Biochemist: The target is a LysR family transcriptional regulator from Streptomyces: MLDVRRLNMLRTVAARGSITAAAHSLDLTAGAVSQQLAALRNDVGVDLLRPDGRTVTLTEAGRVLVEHADRILAAVREAESAVAAVKGSVGTATTLAALPSTVSRIVAPALTALGAQHPLLTVTCLVTDRAQLRELALGTVDVVLGQRYQHLPEATPQGVEISPLVD

The starting nanobody, numbered sequentially along its chain, is: QVQLQESGGGLVQPGGSLRLSCAASGRTFSLNARSWFRQAPGKEREFVAVAQLFLGWPFYADSVQGRFTVSRDDAKNTVYLQMNSLKPEDTAVYYCAIGDWDDLNEDDYYWGQGTQVTVSS

Computed backbone of the complex, before any changes:
Amino acid sequence: MLDVRRLNMLRTVAARGSITAAAHSLDLTAGAVSQQLAALRNDVGVDLLRPDGRTVTLTEAGRVLVEHADRILAAVREAESAVAAVKGSVGTATTLAALPSTVSRIVAPALTALGAQHPLLTVTCLVTDRAQLRELALGTVDVVLGQRYQHLPEATPQGVEISPLVD
Amino acid sequence: QVQLQESGGGLVQPGGSLRLSCAASGRTFSLNARSWFRQAPGKEREFVAVAQLFLGWPFYADSVQGRFTVSRDDAKNTVYLQMNSLKPEDTAVYYCAIGDWDDLNEDDYYWGQGTQVTVSS
């Protein structure tokens, strides 16, 4: 009935604000994303998106489905992680998002130390300064090395833990 | 590489009809929009119509709404523009473009050479 890949595409369109941006984020073509969203609409039987000029917006049904999709996709990721742990494989790929300023001082030494202690661990570093918590919530990165400014409180997305590292 | 060829332009009297065609070659189904633009002499190119491949949302400029219809023949990899109730202000070179529907940077699109439409008495 519901396809989890199609749910993730809908959620990604909602988060990115356009089909083209979502396709880029998912490493897919805009045609492929559009085709899968049309299939999802057919599976559910109600419109989930509507045009807004040259962009898209969620319908009421679309907003409801995206709210549930966050929980469904989290459960899928948890199940996949649990199976990986049973296999005894620690060498899963982990994606880290980090600020450019931290790469040479913090990230590179940390990856060298991790590689020595955990040779099966593969870490990909995405260097970015925007939307790091959104990427974590979407599951496109697994860990964020961020910098926090005192005077701007931030909402923590559900399913995210924040640990202080340094000042 | 995508290449586009428009055809079907010509001279027509006001109130008449024309059907433009745009044949595409290359891999085009990764791109979800087929668009028509036009450029009158001395004016900027303007949007006319778009057909989206999968979500089924045709969209038209206000000036052509109700008179123009965009359609496709996927077997021929061809997009059409049916132009009815033509007016002198519809006189322009008409261009076919293929790209992503919500990509606002028109430089990212593939463009045809254009076909002239002239509406005059």
């Amino acid at each position: 009935m519901l396809d989890v890949r199609r749910l993730n595409m809908l959620r990604t369109v909602a988060a990115r604000g356009s089909i083209t941006a979502a396709a880029h984020s998912l490493d897919l073509t805009a045609g492929a994303v559009s085709q899968q969203l049309a299939a999802l609409r057919n599976d559910v039987g109600v419109d989930l998106l509507r045009p807004d000029g040259r962009t898209v917006t969620l319908t009421e049904a679309g907003r409801v489905l995206v709210e549930h999709a966050d929980r469904i996709l989290a459960a899928v990721r948890e199940a996949e992680s649990a199976v990986a742990a049973v296999k005894g494989s620690v060498g899963t790929a982990t994606t880290l998002a980090a600020l450019p300023s931290t790469v040479s001082r913090i990230v590179a030494p940390a990856l060298t130390a991790l590689g020595a202690q955990h040779p099966l661990l593969t870490v990909t570093c995405l260097v970015t300064d925007r939307a790091q918590l959104r990427e974590l919530a979407l599951g496109t990165v697994d860990v964020v090395l961020g910098q926090r400014y005192q005077h701007l409180p931030e909402a923590t997305p559900q399913g995210v833990e924040i640990s202080p590292l340094v000042d | 590489q995508v290449q586009l060829q428009e055809s079907g332009g010509g001279l027509v009297q006001p109130g008449g009809s024309l059907r433009l065609s745009c044949a595409a070659s290359g891999r085009t189904f990764s791109l979800n929009a087929r668009s028509w633009f036009r450029q009158a002499p001395g004016k900027e190119r303007e949007f006319v119509a778009v057909a989206q491949l999968f979500l089924g949302w045709p969209f038209y400029a206000d000036s052509v709404q109700g008179r123009f219809t965009v359609s496709r023949d996927d077997a021929k990899n061809t997009v059409y523009l049916q132009m009815n109730s033509l007016k002198p202000e519809d006189t322009a070179v008409y261009y076919c473009a293929i790209g992503d529907w919500d990509d606002l940077n028109e430089d990212d699109y593939y463009w045809g050479q254009g076909t002239q439409v002239t509406v005059s008495s």

Structural biologist: Every structure and binding outcome here is predicted, and none is measured.

Biochemist: The first round makes D100→T and Y109→L in the binder's CDR3. D100 rests against target A30, and Y109 hydrogen-bonds to target R54. Does binding go down?

Structural biologist: Yes, it is predicted to go down, so the starting design remains our reference, the best so far. The variant has no reliable pose, and I can't separate the two changes.

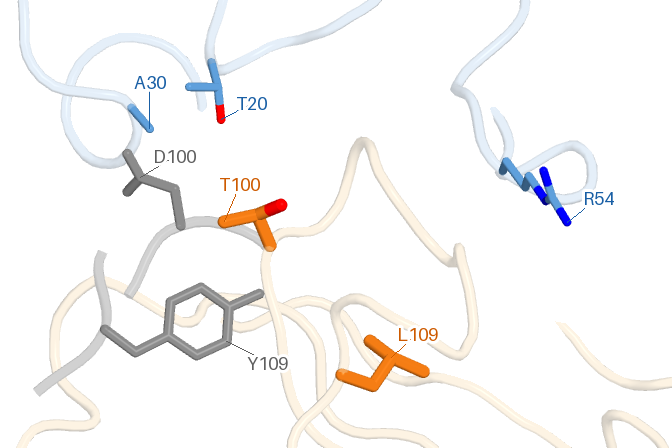
D100→T and Y109→L near target T20, A30 and R54, with old side chains gray, new ones orange and target residues blue. Throughout, dashed lines are the polar contacts of just the one model drawn; some don't hold up in repeat predictions, and the text doesn't count them.

Biochemist: In CDR3, D103 grazes target T20 and R54, and L104 lies against that arginine. How would D103→G with L104→E fare?

Structural biologist: Likely worse than the reference, with no dependable pose. Glycine may loosen the loop, or glutamate may cover the arginine less well than leucine despite its complementary charge.

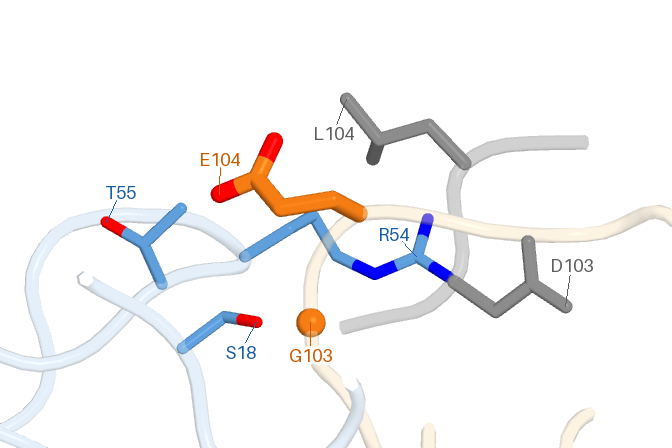
D103→G and L104→E, overlaid on the reference pose near target S18, R54 and T55.

Biochemist: N32 in CDR1 touches target A30 and hydrogen-bonds to target S34. W101 in CDR3 meets target P51, R54, T55 and V56, its backbone bonding to R54. Is binding worse or better with N32→Y and W101→F?

Structural biologist: Worse, most likely. No convincing pose emerges. Tyrosine could crowd a small polar site, while phenylalanine offers less surface than tryptophan.

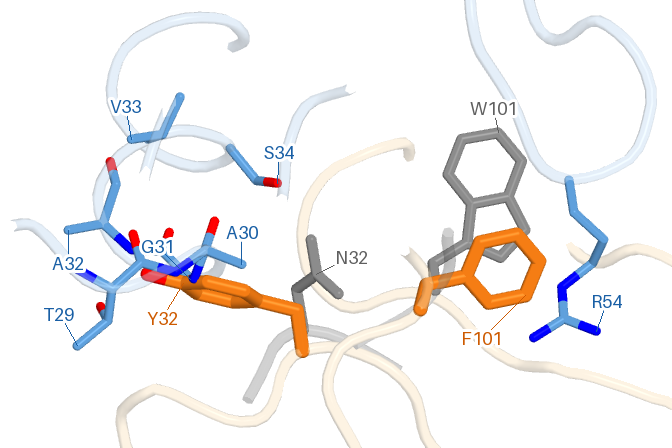
N32→Y and W101→F, overlaid on the reference pose near target A30, S34 and R54.

Biochemist: Neither R34 in CDR1 nor P58 in CDR2 keeps in contact with the target. Do R34→M and P58→A strengthen binding?

Structural biologist: Yes, predicted binding strengthens greatly, and this becomes the reference. Neither new residue makes a lasting contact. Binder F37 and F47 now reach target R54, binder N32 moves from target A30 to G31, and binder S30 releases target T29 and G31. That doesn't explain the gain; one or both changes may act through loop shape.

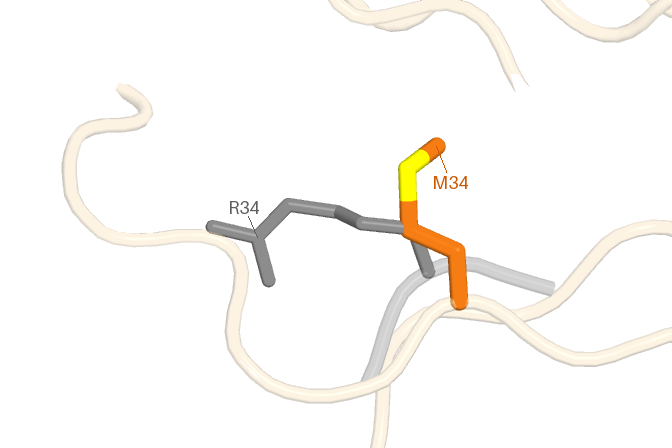
R34→M, with no target residue near enough to draw.

Biochemist: F29 in CDR1 has no consistent target contact, and Q52 in CDR2 hydrogen-bonds to target S34. Do F29→S and Q52→D leave affinity intact?

Structural biologist: Predicted affinity actually rises sharply, so both carry forward. The backbone of S29 bonds to target Q35, while D52 only brushes target S34. Binder S30 and N32 recover their original contacts, and F37 and F47 leave target R54. Serine may help CDR1 settle, though this round alone can't assign credit.

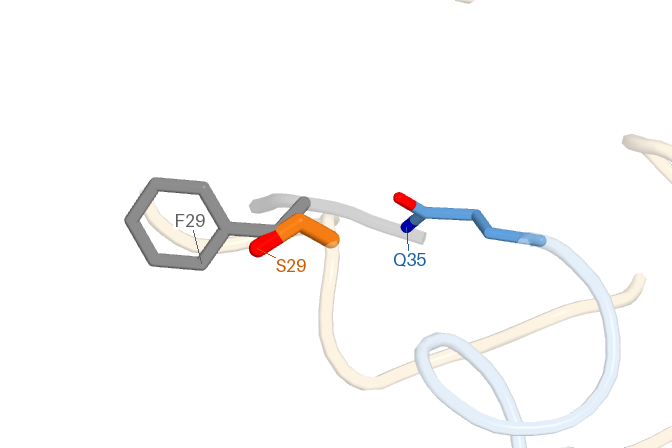
F29→S near target Q35, with the previous binder overlaid on the new pose.

Biochemist: F54 in CDR2 lies on target G31, S34 and Q35. D102 in CDR3 touches target S18 and hydrogen-bonds to the backbone of target I19 and T20, plus the T20 side chain. After F54→Y and D102→Q, does binding go down?

Structural biologist: Yes, modelled binding goes down. Y54 keeps those contacts and adds a backbone bond to target R41. Q102 keeps the backbone bonds and adds one to target R54, but loses the T20 side chain. Short, charged aspartate probably suits the start of that helix better, although the tyrosine could contribute.

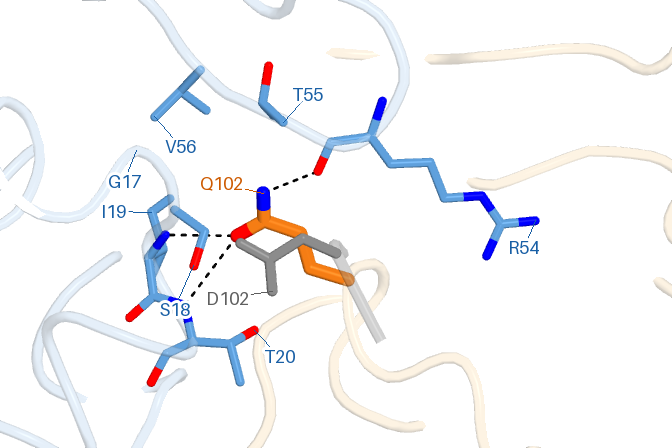
D102→Q near target S18, I19, T20 and R54.

Biochemist: S30 in CDR1 sits against target T29 and shares a backbone-to-backbone hydrogen bond with target G31. How would S30→Y fare?

Structural biologist: Likely on par with the reference, so serine stays. Both contacts persist, and binder D102 adds a bond to target S18. A backbone bond needs no particular side chain, which may explain the tolerance.

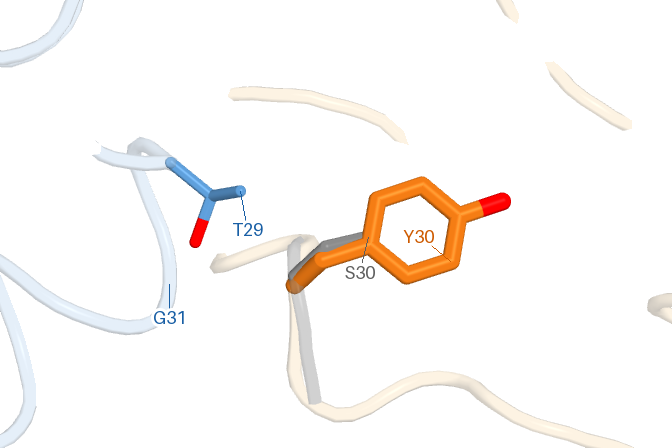
S30→Y near target T29 and G31.

Biochemist: Is binding worse or better with S29→F and S30→L, replacing the serines that hold target Q35, T29 and G31?

Structural biologist: Much worse, most likely. F29 loses the bond to target Q35, and L30 only skims target T29 and G31. Since position 30 accepts tyrosine, I suspect bulk at 29, without being able to clear the leucine.

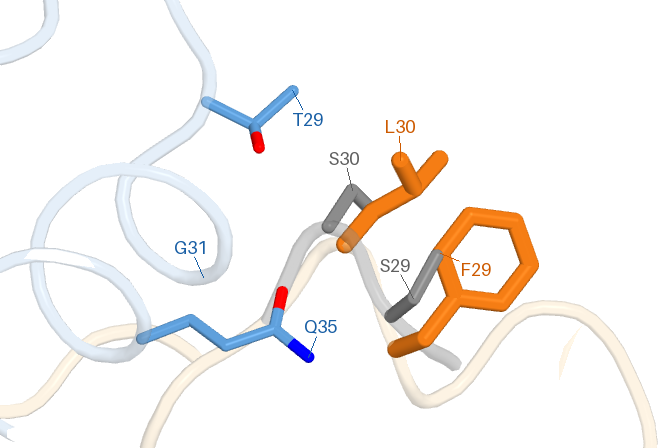
S29→F and S30→L near target T29, G31 and Q35.

Biochemist: In CDR1, L31 grazes target G31, while N32 touches target A30 and bonds to target S34. Do L31→I and N32→Y strengthen binding?

Structural biologist: No, predicted binding gets far weaker. I31 has no lasting contact. Y32 lies on target A30, G31 and S34 without the hydrogen bond, and binder S30 loses its hold. The large ring may displace CDR1.

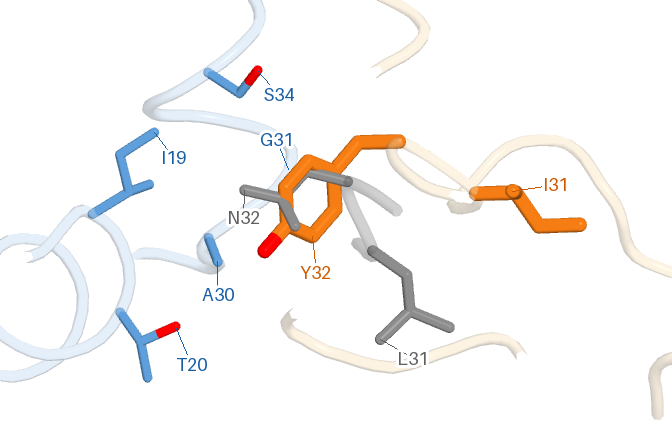
L31→I and N32→Y near target A30, G31 and S34.

Biochemist: Binder F54 covers target G31, S34 and Q35. Its neighbour L55 meets target L37 and A38, with a backbone bond to target R41. Do F54→D and L55→G leave affinity intact?

Structural biologist: No, computed affinity drops steeply, and there is no trustworthy pose. Removing both hydrophobic side chains probably leaves little to cover that helix.

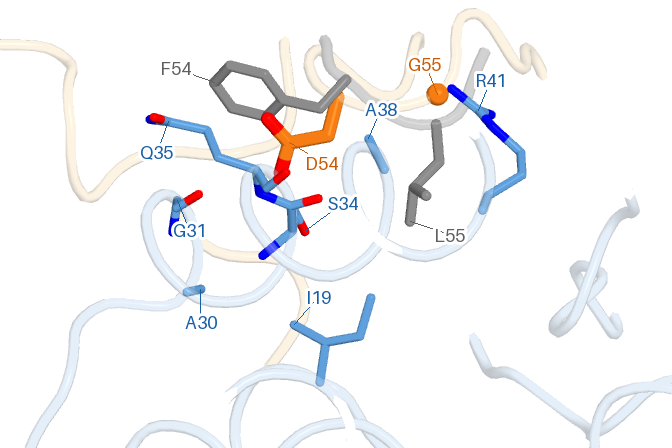
F54→D and L55→G, overlaid on the reference pose near target S34, Q35, A38 and R41.

Biochemist: Binder D52 only brushes target S34. After the reversal D52→Q, does binding go down?

Structural biologist: No, it is predicted to go up instead, and this becomes the reference. Q52 regains its hydrogen bond to target S34, plausibly through its longer reach. This also isolates F29→S as the source of that pair's earlier gain.

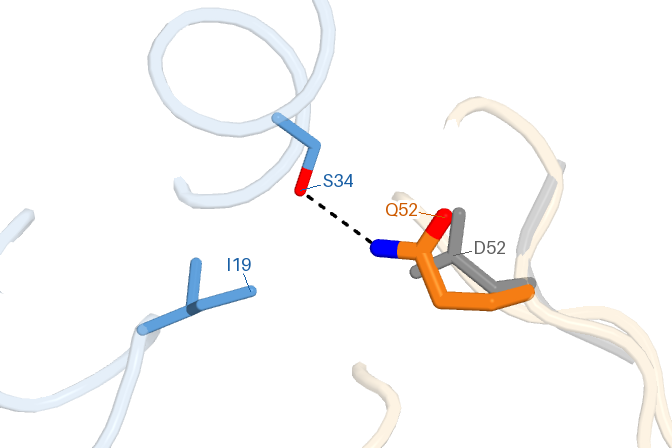
D52→Q near target I19 and S34.

Biochemist: W57 in CDR2 nestles against target I19, L49, R50, P51 and V56, while binder F54 covers target G31, S34 and Q35. How would F54→D with W57→L fare?

Structural biologist: Likely far worse than the reference. D54 bonds to target S34, but L57 scarcely reaches target L49. The pose shifts, and binder N32 and L55 lose their hydrogen bonds. One or both rings seem to hold the binder in place.

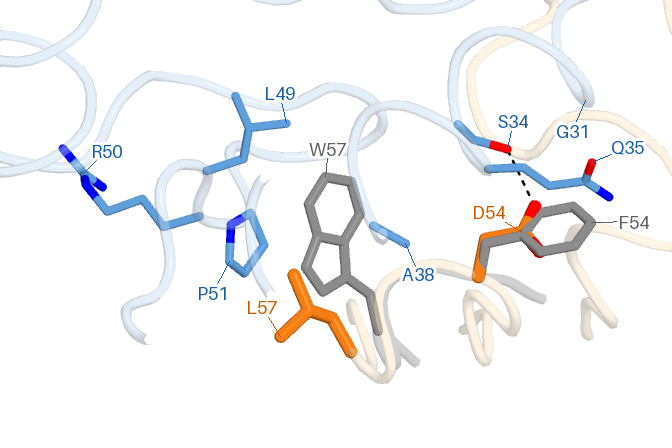
F54→D and W57→L near target S34, Q35, L49 and P51.

Biochemist: Binder D102 grips target S18, I19 and T20, while D103 grazes target R54. Is binding worse or better with D102→Q and D103→N?

Structural biologist: Far worse, most likely. Q102 keeps the backbone bond to target I19 but loses both bonds to target T20, and N103 stays peripheral. That again suggests aspartate fits best at 102, though losing two negative charges near an arginine may also matter.

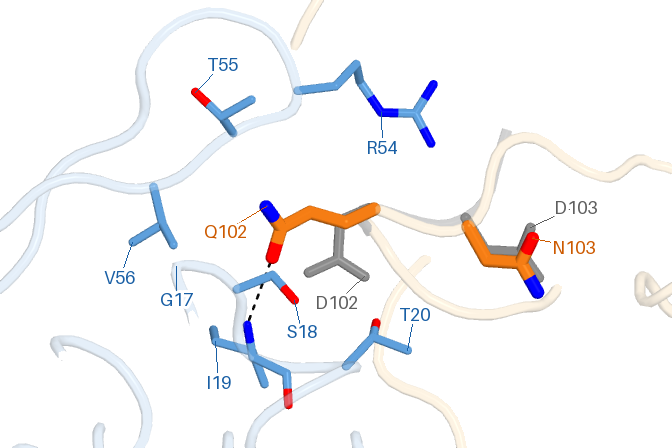
D102→Q and D103→N near target S18, I19, T20 and R54.

Biochemist: Binder S29 bonds to target Q35, and W57 covers the patch around target L49 and P51. Do S29→F and W57→L strengthen binding?

Structural biologist: No, binding is expected to get much weaker, and the pose is uncertain. Each change has appeared in another losing pair, so either or both could be responsible.

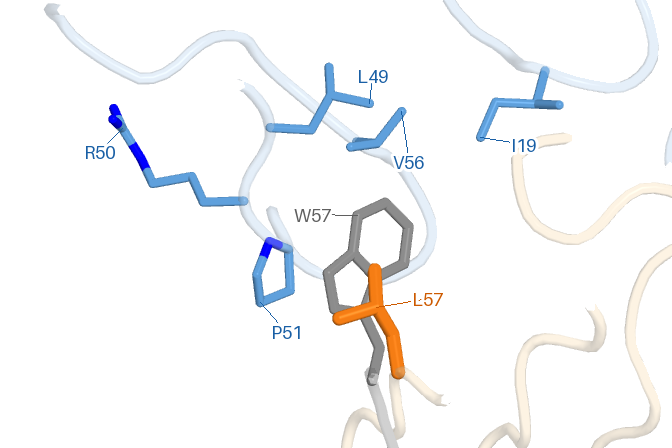
W57→L near target I19, L49, R50, P51 and V56.

Biochemist: Does S29→L alone, at the serine whose backbone bonds to target Q35, leave affinity intact?

Structural biologist: No, predicted affinity drops heavily. That bond disappears, along with binder S30's contacts to target T29 and G31. Leucine and phenylalanine both do poorly here, so a bulky hydrophobic residue probably disfavors the loop shape that reaches Q35.

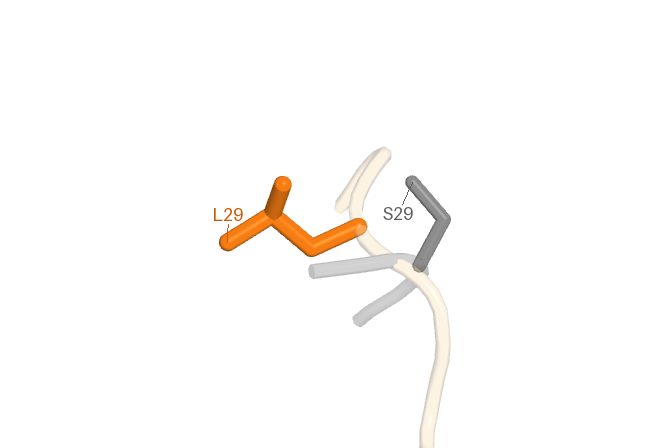
S29→L, with the reference overlaid on the new pose and no target residue near enough to draw.

Biochemist: Binder N32 touches target A30 and bonds to target S34, and V50 in CDR2 leans on target R54. After N32→V and V50→I, does binding go down?

Structural biologist: Yes, modelled binding goes down a long way. Both residues keep their packing, but valine's side chain cannot hydrogen-bond, and binder S29 and S30 lose their bonds too. Asparagine may help seat CDR1, though it is never changed alone.

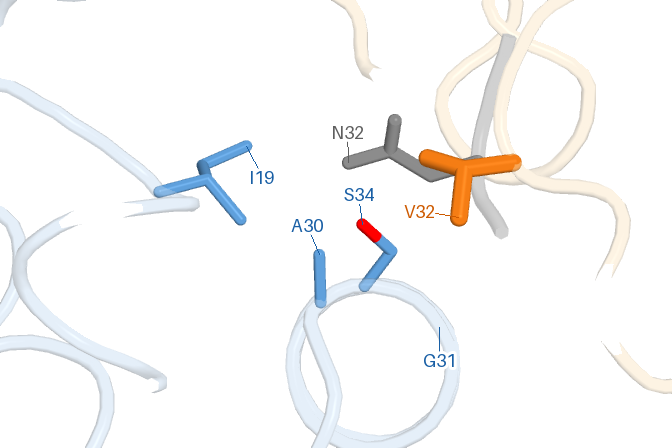
N32→V near target A30, G31 and S34.

Biochemist: Binder L55 engages target L37, A38 and R41, and W101 lies against target R54 and hydrogen-bonds with it. How would L55→G with W101→F fare?

Structural biologist: Likely far worse than the reference, with no credible pose. Both changes remove packing surface, and phenylalanine lacks tryptophan's hydrogen-bond donor, but I can't apportion the loss.

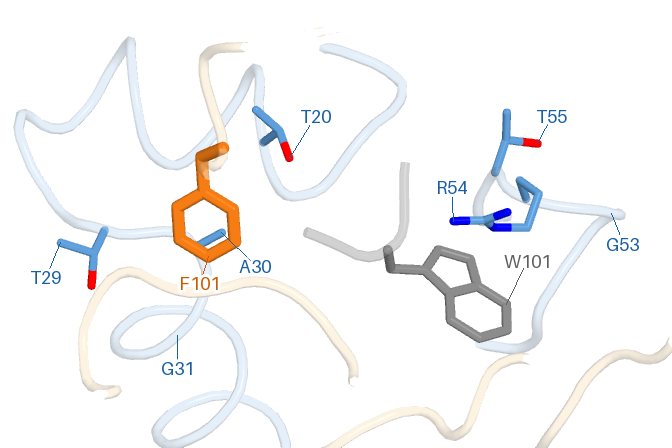
W101→F, overlaid on the reference pose near target G53, R54 and T55.

Biochemist: Which design is best overall?

Structural biologist: The one carrying F29→S, R34→M and P58→A, with Q52 restored. It is predicted to bind far better than the start, with a confidently modelled interface: QVQLQESGGGLVQPGGSLRLSCAASGRTSSLNAMSWFRQAPGKEREFVAVAQLFLGWAFYADSVQGRFTVSRDDAKNTVYLQMNSLKPEDTAVYYCAIGDWDDLNEDDYYWGQGTQVTVSS

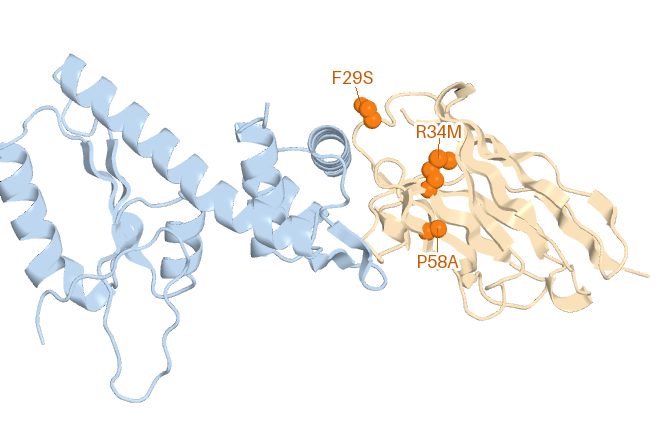
The final complex, with the target pale blue, the binder pale orange and side chains that differ from the start as orange spheres.

Biochemist: What does this target want from a binder?

Structural biologist: The predictions favor hydrophobic bulk in CDR2, with F54 and L55 along the target helix from G31 to A38, and W57 on the patch around target L49 and P51. They favor amides at binder positions 32 and 52 to bond with target S34, and a small serine at 29 so the backbone can meet target Q35. In CDR3, they favor D102 against target I19 and T20, with W101 and L104 on target R54. Binder M34 and A58 help as a pair without steady contact, and position 30 accepts serine or tyrosine.

They disfavor bulky hydrophobic residues at binder position 29, aspartate at 52, replacing N32 or D102, and shrinking the hydrophobic anchors. The preferences at 29 and 52 rest on single changes; the others come from pairs and are less certain.